# Side-chain edits at a modelled nanobody interface with an anti-sigma factor antagonist

The starting design was a nanobody of 119 residues, set against an anti-sigma factor antagonist from Flammeovirgaceae, or possibly one domain of it. All structures and outcomes were computed, with the effect of each edit inferred from a prediction instead of a measurement. Numbering is sequential along each chain, not by an antibody scheme.

Target: MSKVEVIQCDEGEFHVIKINGEVDAASSLEIDEVLEQVSKLFRNILVDCTGLTYISSAGIGVFTSRIDEWEEKGTSLVFFGMASNVETVFRILGLDQLLSIVTTIDEAKDLINGLQENS

Starting design: EVQLLESGGGLVQPGGSLRLSCAASGRKLSRYVLAWFRQAPGKERELVSEIKLNGRTNYADSVKGRFTISRDNSKNTLYLQMNSLKPEDTAVYYCNAKTIIGGEWVDYWGQGTLVTVSS

The two are predicted to dock like this:
Amino acid sequence: MSKVEVIQCDEGEFHVIKINGEVDAASSLEIDEVLEQVSKLFRNILVDCTGLTYISSAGIGVFTSRIDEWEEKGTSLVFFGMASNVETVFRILGLDQLLSIVTTIDEAKDLINGLQENS
Amino acid sequence: EVQLLESGGGLVQPGGSLRLSCAASGRKLSRYVLAWFRQAPGKERELVSEIKLNGRTNYADSVKGRFTISRDNSKNTLYLQMNSLKPEDTAVYYCNAKTIIGGEWVDYWGQGTLVTVSS
Repeated sequence: MSKVEVIQCDEGEFHVIKINGEVDAASSLEIDEVLEQVSKLFRNILVDCTGLTYISSAGIGVFTSRIDEWEEKGTSLVFFGMASNVETVFRILGLDQLLSIVTTIDEAKDLINGLQENS
Repeated sequence: EVQLLESGGGLVQPGGSLRLSCAASGRKLSRYVLAWFRQAPGKERELVSEIKLNGRTNYADSVKGRFTISRDNSKNTLYLQMNSLKPEDTAVYYCNAKTIIGGEWVDYWGQGTLVTVSS
């Protein structure tokens, strides 16, 4: 019985990973397996955090360990829908400087694709 | 806070080439929609080229086929290769990075580098 549920779907050119529940060092192993599979897809990844209630620094590590690989592949990673307690963990660790975190899925898509009209 | 520093501007004859660089510090460029803008004397600042997080590029009609935007994430640097330069390309060229913070687009600008195309 896992504290976490990971749901995957495609949204156009994006691969969406929805995380429901709590991510700690133990439950993060399930996410790590998903991310290993997803890295082979060469797709831009949106992480839906709207159901994410808790994440530890060890849990965040499964994402941060892959940043360089994905940058080399041209794969973007954007998180959206974080509750304030979850976002605070990222900010305390300084990871808001390394990772893209926005509020909504539309913002995540806009950030990756850019807006049609830029000033 | 991302900080942007342009270089590579100068005086060049019509038909010549220049390569502009924009070195970034403080944040990784892979988190931003990146662009080059230019402003000629007495004119409004205009978009020259844009590269999105997913690597897709966009060019102003006046520079298509002559200019190439690119980035090197390992060097945290944005480039503009300018070929077949015309006197009309004379302008201060600005590096621009933008992202979404708190639901709003936020822009960061470099100081500019002058390109003069004159015989």

The nanobody sat mainly against the target's C-terminal portion. In CDR1, Arg27 and Arg31 met the target's 96–99 stretch, while Lys28 and Ser30 reached its Glu71. CDR2 lay along target residues 111–114, and CDR3 rested Ile100 and Trp105 on the helix bearing the target's Glu107, Asp110 and Leu111. Each trial edited the running best, initially this design, and was compared with it.

## Trial 1. Arg31→Leu

The binder's Arg31 lay against target Gln97, Leu98 and Leu99 and hydrogen-bonded to the backbone of Asp96 and Leu99. The edit gave a large predicted gain and became the running best. Leu31 touched target Leu98, Leu99 and Ser100, suggesting that a nonpolar partner for those leucines was worth more than the lost hydrogen bonds.

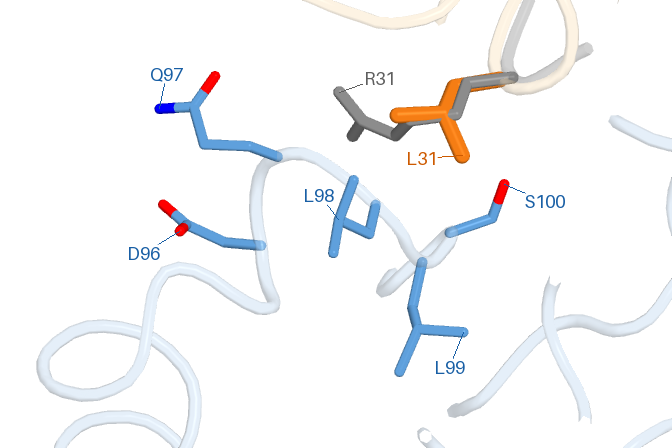
Arg31→Leu beside target residues 96–100, with the old side chain gray, the new one orange and the target's residues blue. The close-ups each come from a single predicted structure, whose polar contacts are dashed; a bond that most other predictions lack is treated as absent in the text.

## Trial 2. Arg27→Ser/Leu31→Pro/Leu53→Val

The binder's Arg27 hydrogen-bonded to target Gln97, Leu31 covered the target's leucine pair, and Leu53 touched target Leu111 and Ile112 while its backbone bonded to Ser76. Computed binding went down sharply, and no reliable pose emerged. Shortening several contacting side chains may have removed too much surface, though no single edit could be blamed.

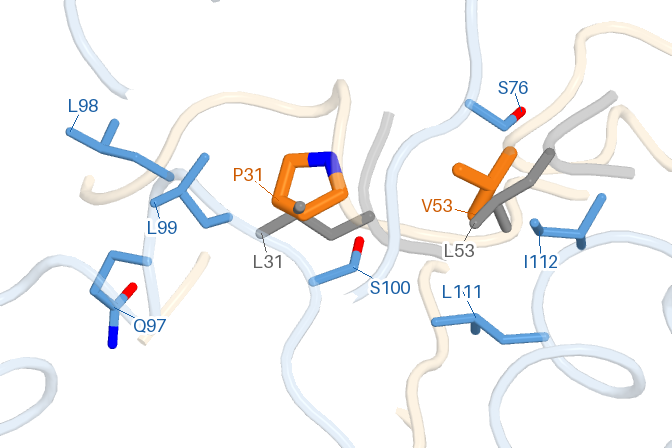
Leu31→Pro and Leu53→Val with target Ser76, residues 97–100, Leu111 and Ile112.

## Trial 3. Trp105→Ile

In CDR3, Trp105 spread across the target's Asp110, Leu111, Gly114 and Leu115. The edit was predicted to be strongly deleterious, leaving the complex without a dependable arrangement. In this background, a small branched side chain apparently could not stand in for the broad indole ring.

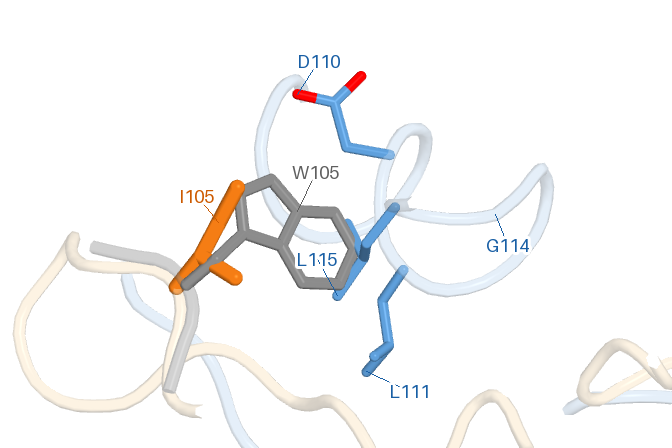
Trp105→Ile near target Asp110, Leu111, Gly114 and Leu115.

## Trial 4. Leu31→Asn/Ile100→Leu

The binder's Leu31 contacted target residues 98–100, and its Ile100 leaned on target Glu107. Predicted binding was greatly reduced, and the nanobody could not be placed with confidence. A short polar amide would be a poor partner for leucines, but the altered branching at position 100 may also have mattered.

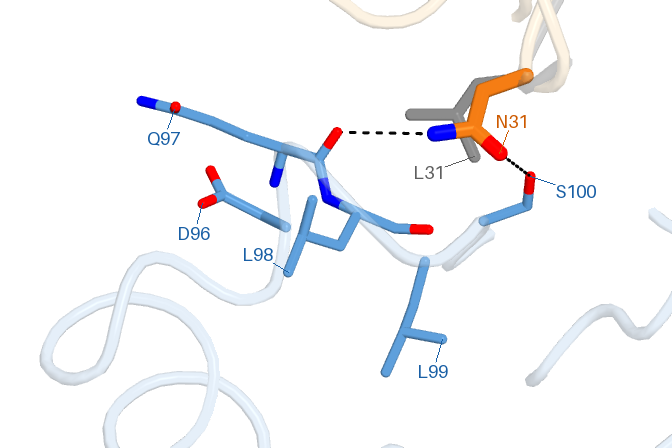
Leu31→Asn beside target residues 96–100.

## Trial 5. Lys52→Asn/Leu53→Asn

In CDR2, Lys52 ran along target Asn113 and Gly114, bonding to the backbone of the former, while Leu53 met target Leu111 and Ile112. The result was a large predicted loss, with no trustworthy pose. The shorter, polar replacements plausibly gave this segment too little nonpolar cover, although their effects were not separated.

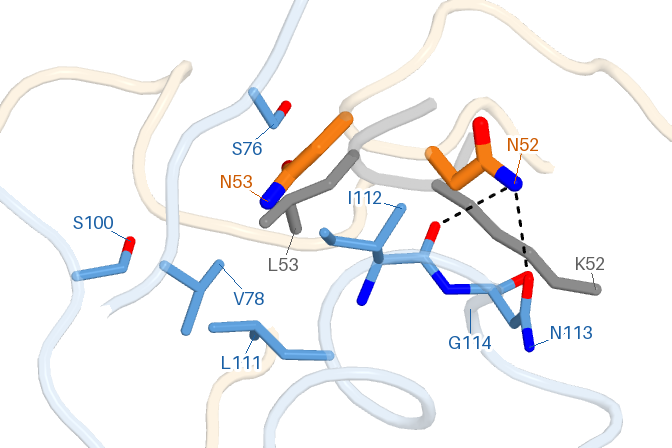
Lys52→Asn and Leu53→Asn with target Ser76 and residues 111–114.

## Trial 6. Leu31→Met

This edit exchanged the binder leucine facing target Leu98, Leu99 and Ser100 for an unbranched residue. Predicted binding was essentially unchanged, and the running best kept Leu31. Met31 touched target Gln97 and Leu98, and binder Val33 gained contact with target Leu111. The site seemed to accept either flexible hydrophobic side chain.

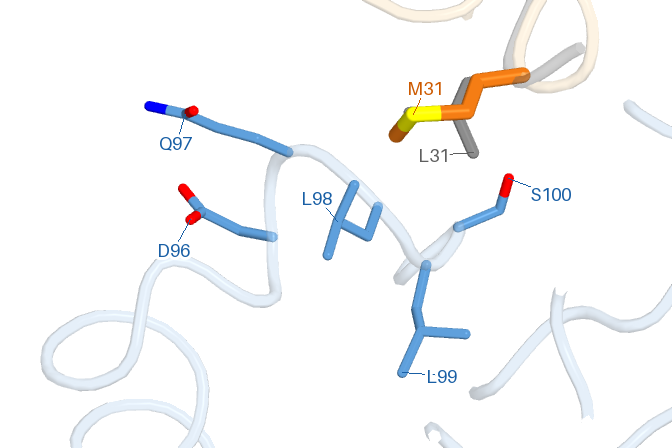
Leu31→Met alongside target residues 96–100.

## Trial 7. Leu31→Pro

Proline, now on its own, replaced the binder leucine that covered target residues 98–100. The edit was expected to reduce affinity. Pro31 made a backbone hydrogen bond to target Ser100 but lost the nonpolar contacts, probably because its ring could not reach the target's leucines.

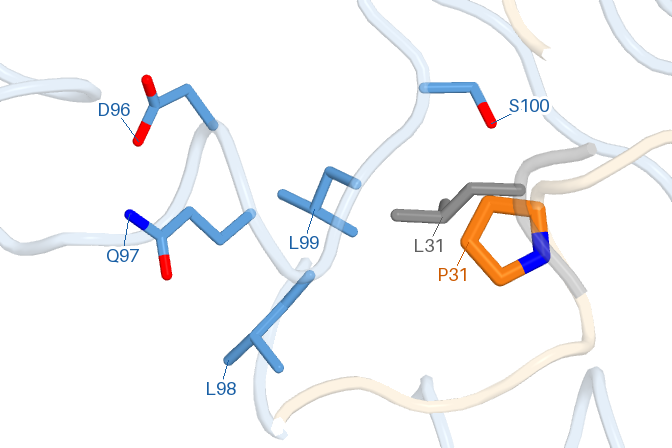
Leu31→Pro next to target residues 96–100.

## Trial 8. Glu50→Asp/Arg56→Lys

The binder's Glu50 only grazed target Gln116, whereas its Arg56 formed a salt bridge with target Glu13. Predicted binding was improved, and both edits entered the running best. Asp50 made no lasting contact, and Lys56 preserved the bridge. Binder Ser30 gained contact with target Glu71, while binder Asn54 traded a hydrogen bond to target Asn113 for a backbone bond to Arg43. These small shifts did not clearly explain the gain or assign it to either edit.

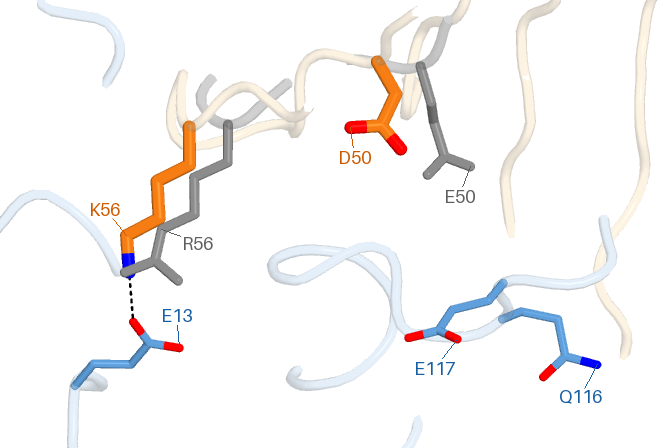
Glu50→Asp and Arg56→Lys with target Glu13, Gln116 and Glu117.

## Trial 9. Asn54→Gln/Ile100→Leu/Trp105→Leu

The binder's Asn54 touched target Ile112 and hydrogen-bonded to Arg43, Asn44 and Ser76. Its Ile100 met target Glu107 and Leu111, and its Trp105 covered Asp110, Leu111, Gly114 and Gln116. Computed binding fell steeply, and no pose was credible. Leu105 recalled the aliphatic replacement in trial 3, but either accompanying edit could have contributed.

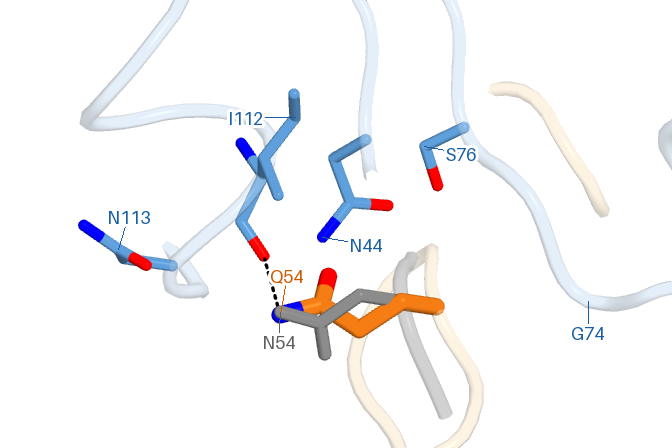
Asn54→Gln among target Asn44, Gly74, Ser76, Ile112 and Asn113.

## Trial 10. Leu31→Arg/Lys52→Tyr/Lys98→Arg

On the binder, Leu31 touched target Leu98 and Leu99, Lys52 lay along Asn113 and Gly114, and Lys98 brushed Leu111 and Gln116. Together the edits were predicted to be strongly deleterious. Arg31 retained only target Leu98, Tyr52 kept the lysine's partners, and the binder's Arg98 remained marginal. Reversing the edit of trial 1 was a plausible cause, though not isolated here.

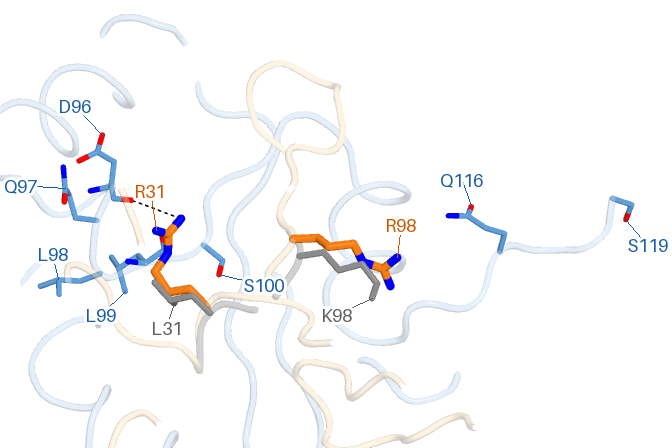
Leu31→Arg and Lys98→Arg with target residues 96–100 and Gln116.

## Trial 11. Ser30→Ala/Leu31→Asn/Val33→Leu

Within CDR1, Ser30 hydrogen-bonded to target Glu71, Leu31 met the target's leucine pair, and Val33 touched target Leu111 and Gly114. A large predicted loss followed, with the binder's placement uncertain. Removing a hydroxyl, making position 31 polar and enlarging position 33 could each have played a part.

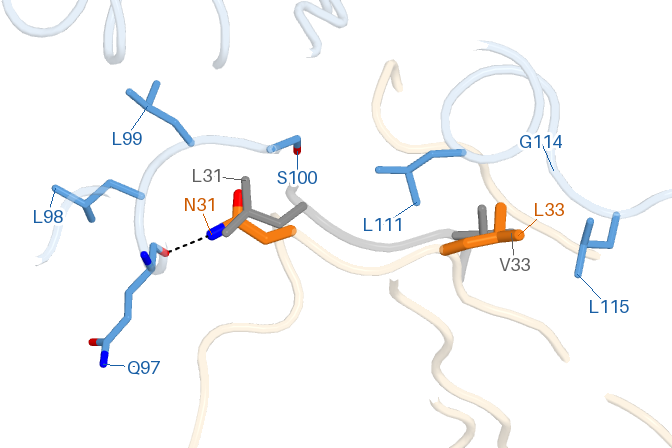
Leu31→Asn and Val33→Leu near target Leu98, Leu99, Leu111 and Gly114.

## Trial 12. Val33→Thr/Thr99→Arg/Ile100→Val

All the edited binder residues bordered target Leu111, Thr99 only faintly; Val33 also reached target Gly114, and Ile100 reached Glu107. The combination was expected to reduce affinity greatly and yielded no convincing complex. It may have left that leucine's surroundings too polar and too loosely filled.

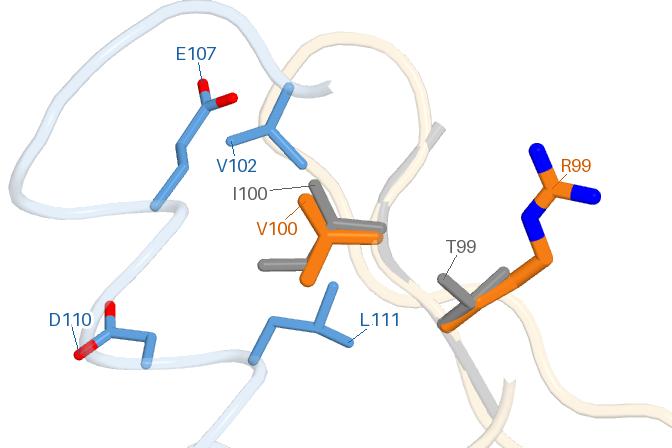
Thr99→Arg and Ile100→Val, laid onto the earlier design's pose, with target Val102, Glu107, Asp110 and Leu111.

## Trial 13. Lys52→Phe

The binder's Lys52 lay against target Asn113 and Gly114. The edit was predicted to be neutral and was not retained. Phe52 additionally reached target Ile112, and binder residues 53 and 54 gained backbone bonds to the target's main chain at 111–112. Contacts lost by binder Ser30, Val33 and Asn54 perhaps offset these additions.

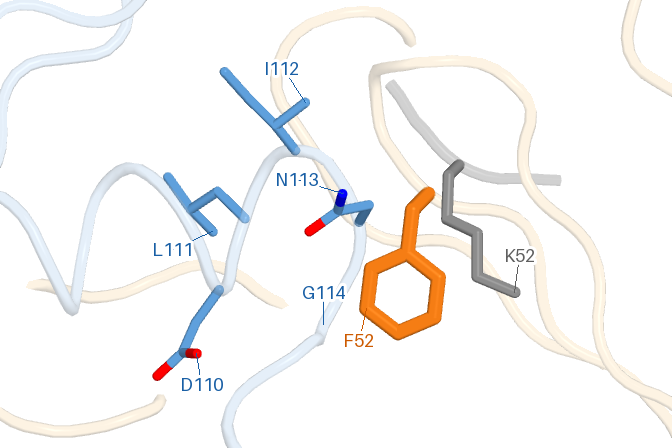
Lys52→Phe against target residues 110–114.

## Trial 14. Ile100→Pro

The binder's Ile100 rested on target Glu107 and Leu111. With proline there, computed binding dropped markedly and no pose could be trusted. Proline restricts the backbone and lacks an amide hydrogen, so it may have distorted CDR3 as well as shortening its reach.

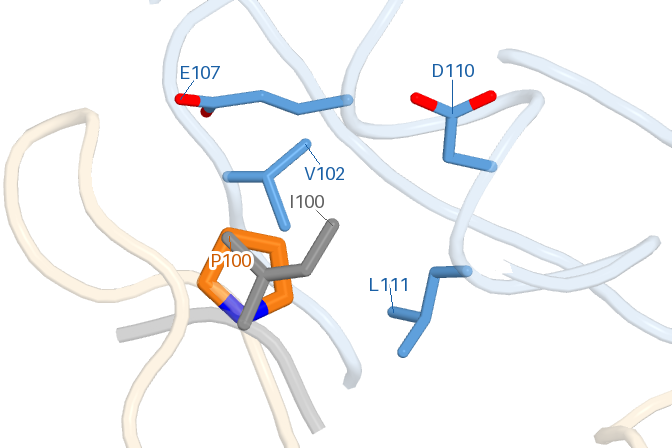
Ile100→Pro near target Val102, Glu107, Asp110 and Leu111.

## Trial 15. Ile100→Tyr

An aromatic residue replaced the same binder isoleucine, which touched target Glu107 and Leu111. Predicted binding was much reduced. Tyr100 kept target Glu107 and hydrogen-bonded to Asp110 but lost Leu111, while binder Trp105 lost target Gly114. The two bulky rings may have competed for the same part of the helix.

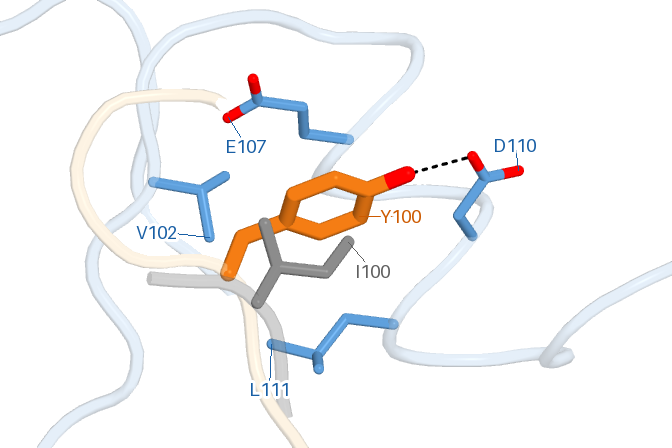
Ile100→Tyr with target Val102, Glu107, Asp110 and Leu111.

## Trial 16. Lys52→Phe/Ile100→Tyr/Trp105→Arg

The binder's Lys52 bordered target Asn113 and Gly114, Ile100 touched Glu107 and Leu111, and Trp105 covered Asp110, Leu111, Gly114 and Gln116. The combination produced a large predicted gain and became the running best. Tyr100 now spanned target Val102, Glu107, Asp110 and Leu111, still bonding to Asp110, while Arg105 had no persistent contact. Phe52 reached target Ile112, and the backbone pairing of trial 13 returned.

Since Phe52 alone had been predicted to be neutral and Tyr100 alone deleterious, context evidently mattered. Removing the tryptophan may have let the tyrosine settle onto the helix, but Arg105 was never tested alone.

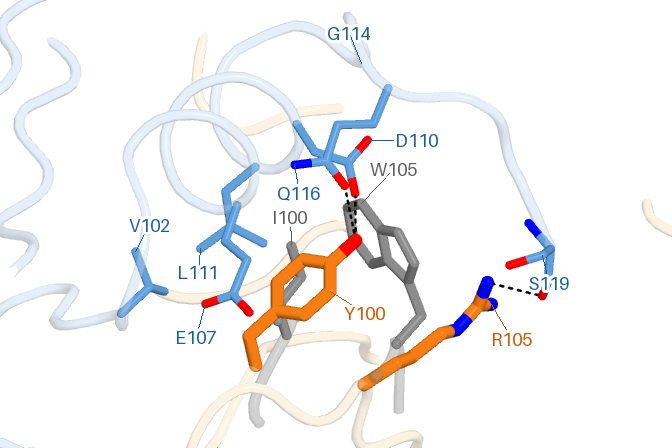
Ile100→Tyr and Trp105→Arg with target Val102, Glu107, Asp110, Leu111, Gly114 and Gln116.

## Trial 17. Asn54→Asp

The binder's Asn54 touched target Ile112 and Asn113 and made backbone bonds to Ser76 and Ile112. Computed binding stayed about level, so Asn54 remained. Asp54 preserved those contacts and added a backbone bond to target Arg43, but brought its charge near the acidic target Glu13. The tolerance probably reflected bonding that relied on the main chain.

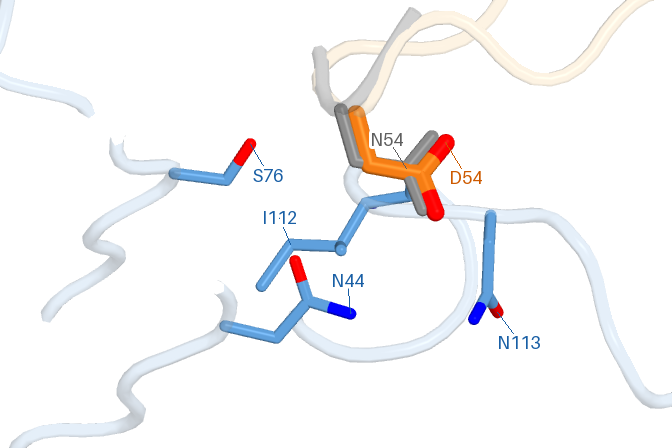
Asn54→Asp beside target Asn44, Ser76, Ile112 and Asn113.

## Trial 18. Arg27→Leu/Leu31→Tyr

The binder's Arg27 formed a salt bridge with target Asp96 and touched Gln97, while Leu31 covered target residues 97–99. The pair was expected to reduce affinity substantially. Leu27 made no stable contact. Tyr31 hydrogen-bonded to target Glu71 and the Leu98 backbone but lost Gln97 and Leu99. The missing bridge, the reduced nonpolar cover or both could account for the loss.

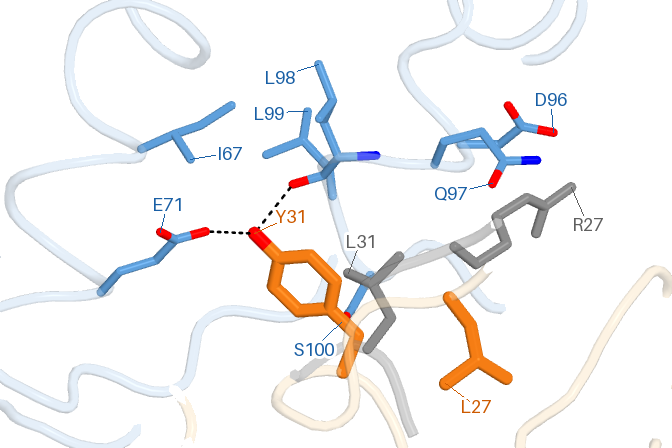
Arg27→Leu and Leu31→Tyr with target Glu71 and residues 96–100.

## The final design

The overall best came from trial 16 and carried Arg31→Leu/Glu50→Asp/Lys52→Phe/Arg56→Lys/Ile100→Tyr/Trp105→Arg. Its interface was modelled with confidence, and its predicted binding was greatly improved over the start.

Final design: EVQLLESGGGLVQPGGSLRLSCAASGRKLSLYVLAWFRQAPGKERELVSDIFLNGKTNYADSVKGRFTISRDNSKNTLYLQMNSLKPEDTAVYYCNAKTYIGGERVDYWGQGTLVTVSS

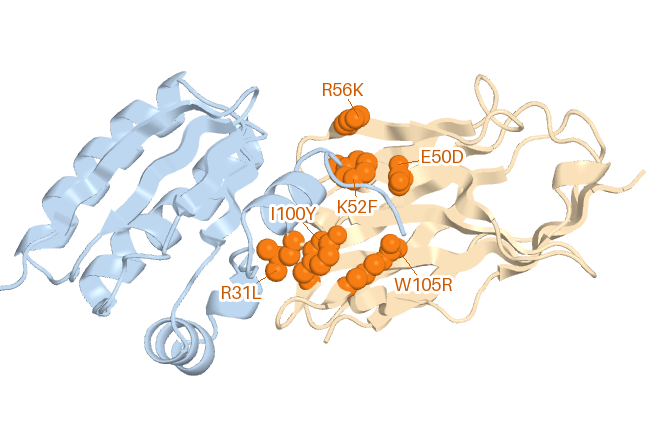
The whole final complex, with the target pale blue, the binder pale orange and the side chains that differ from the start as orange spheres.

## What the predictions favor against this target

The predictions favor nonpolar cover for two target patches. At the target's Leu98 and Leu99, binder position 31 does best with leucine or methionine. Arginine and proline fare worse, and asparagine and tyrosine appeared only in combinations with predicted losses.

Along target residues 111–114, the favored arrangement has binder Val33, Phe52 and Leu53 supplying nonpolar contact, while positions 53 and 54 pair with the target's backbone. Position 54 accepts asparagine or aspartate. On the adjoining helix, one aromatic residue in CDR3 seems preferable to two: either Trp105 with Ile100 or, better, Tyr100 with Arg105 and Phe52.

Basic residues line the edge of the final model, with binder Arg27, Lys28 and Lys98 pairing with target Asp96, Glu71 and Asp110, respectively, although none was tested alone. The predictions argue against proline at binder position 31 or 100, against shrinking Trp105 to an aliphatic residue with nothing to take its place, and against making positions 52 and 53 both short and polar.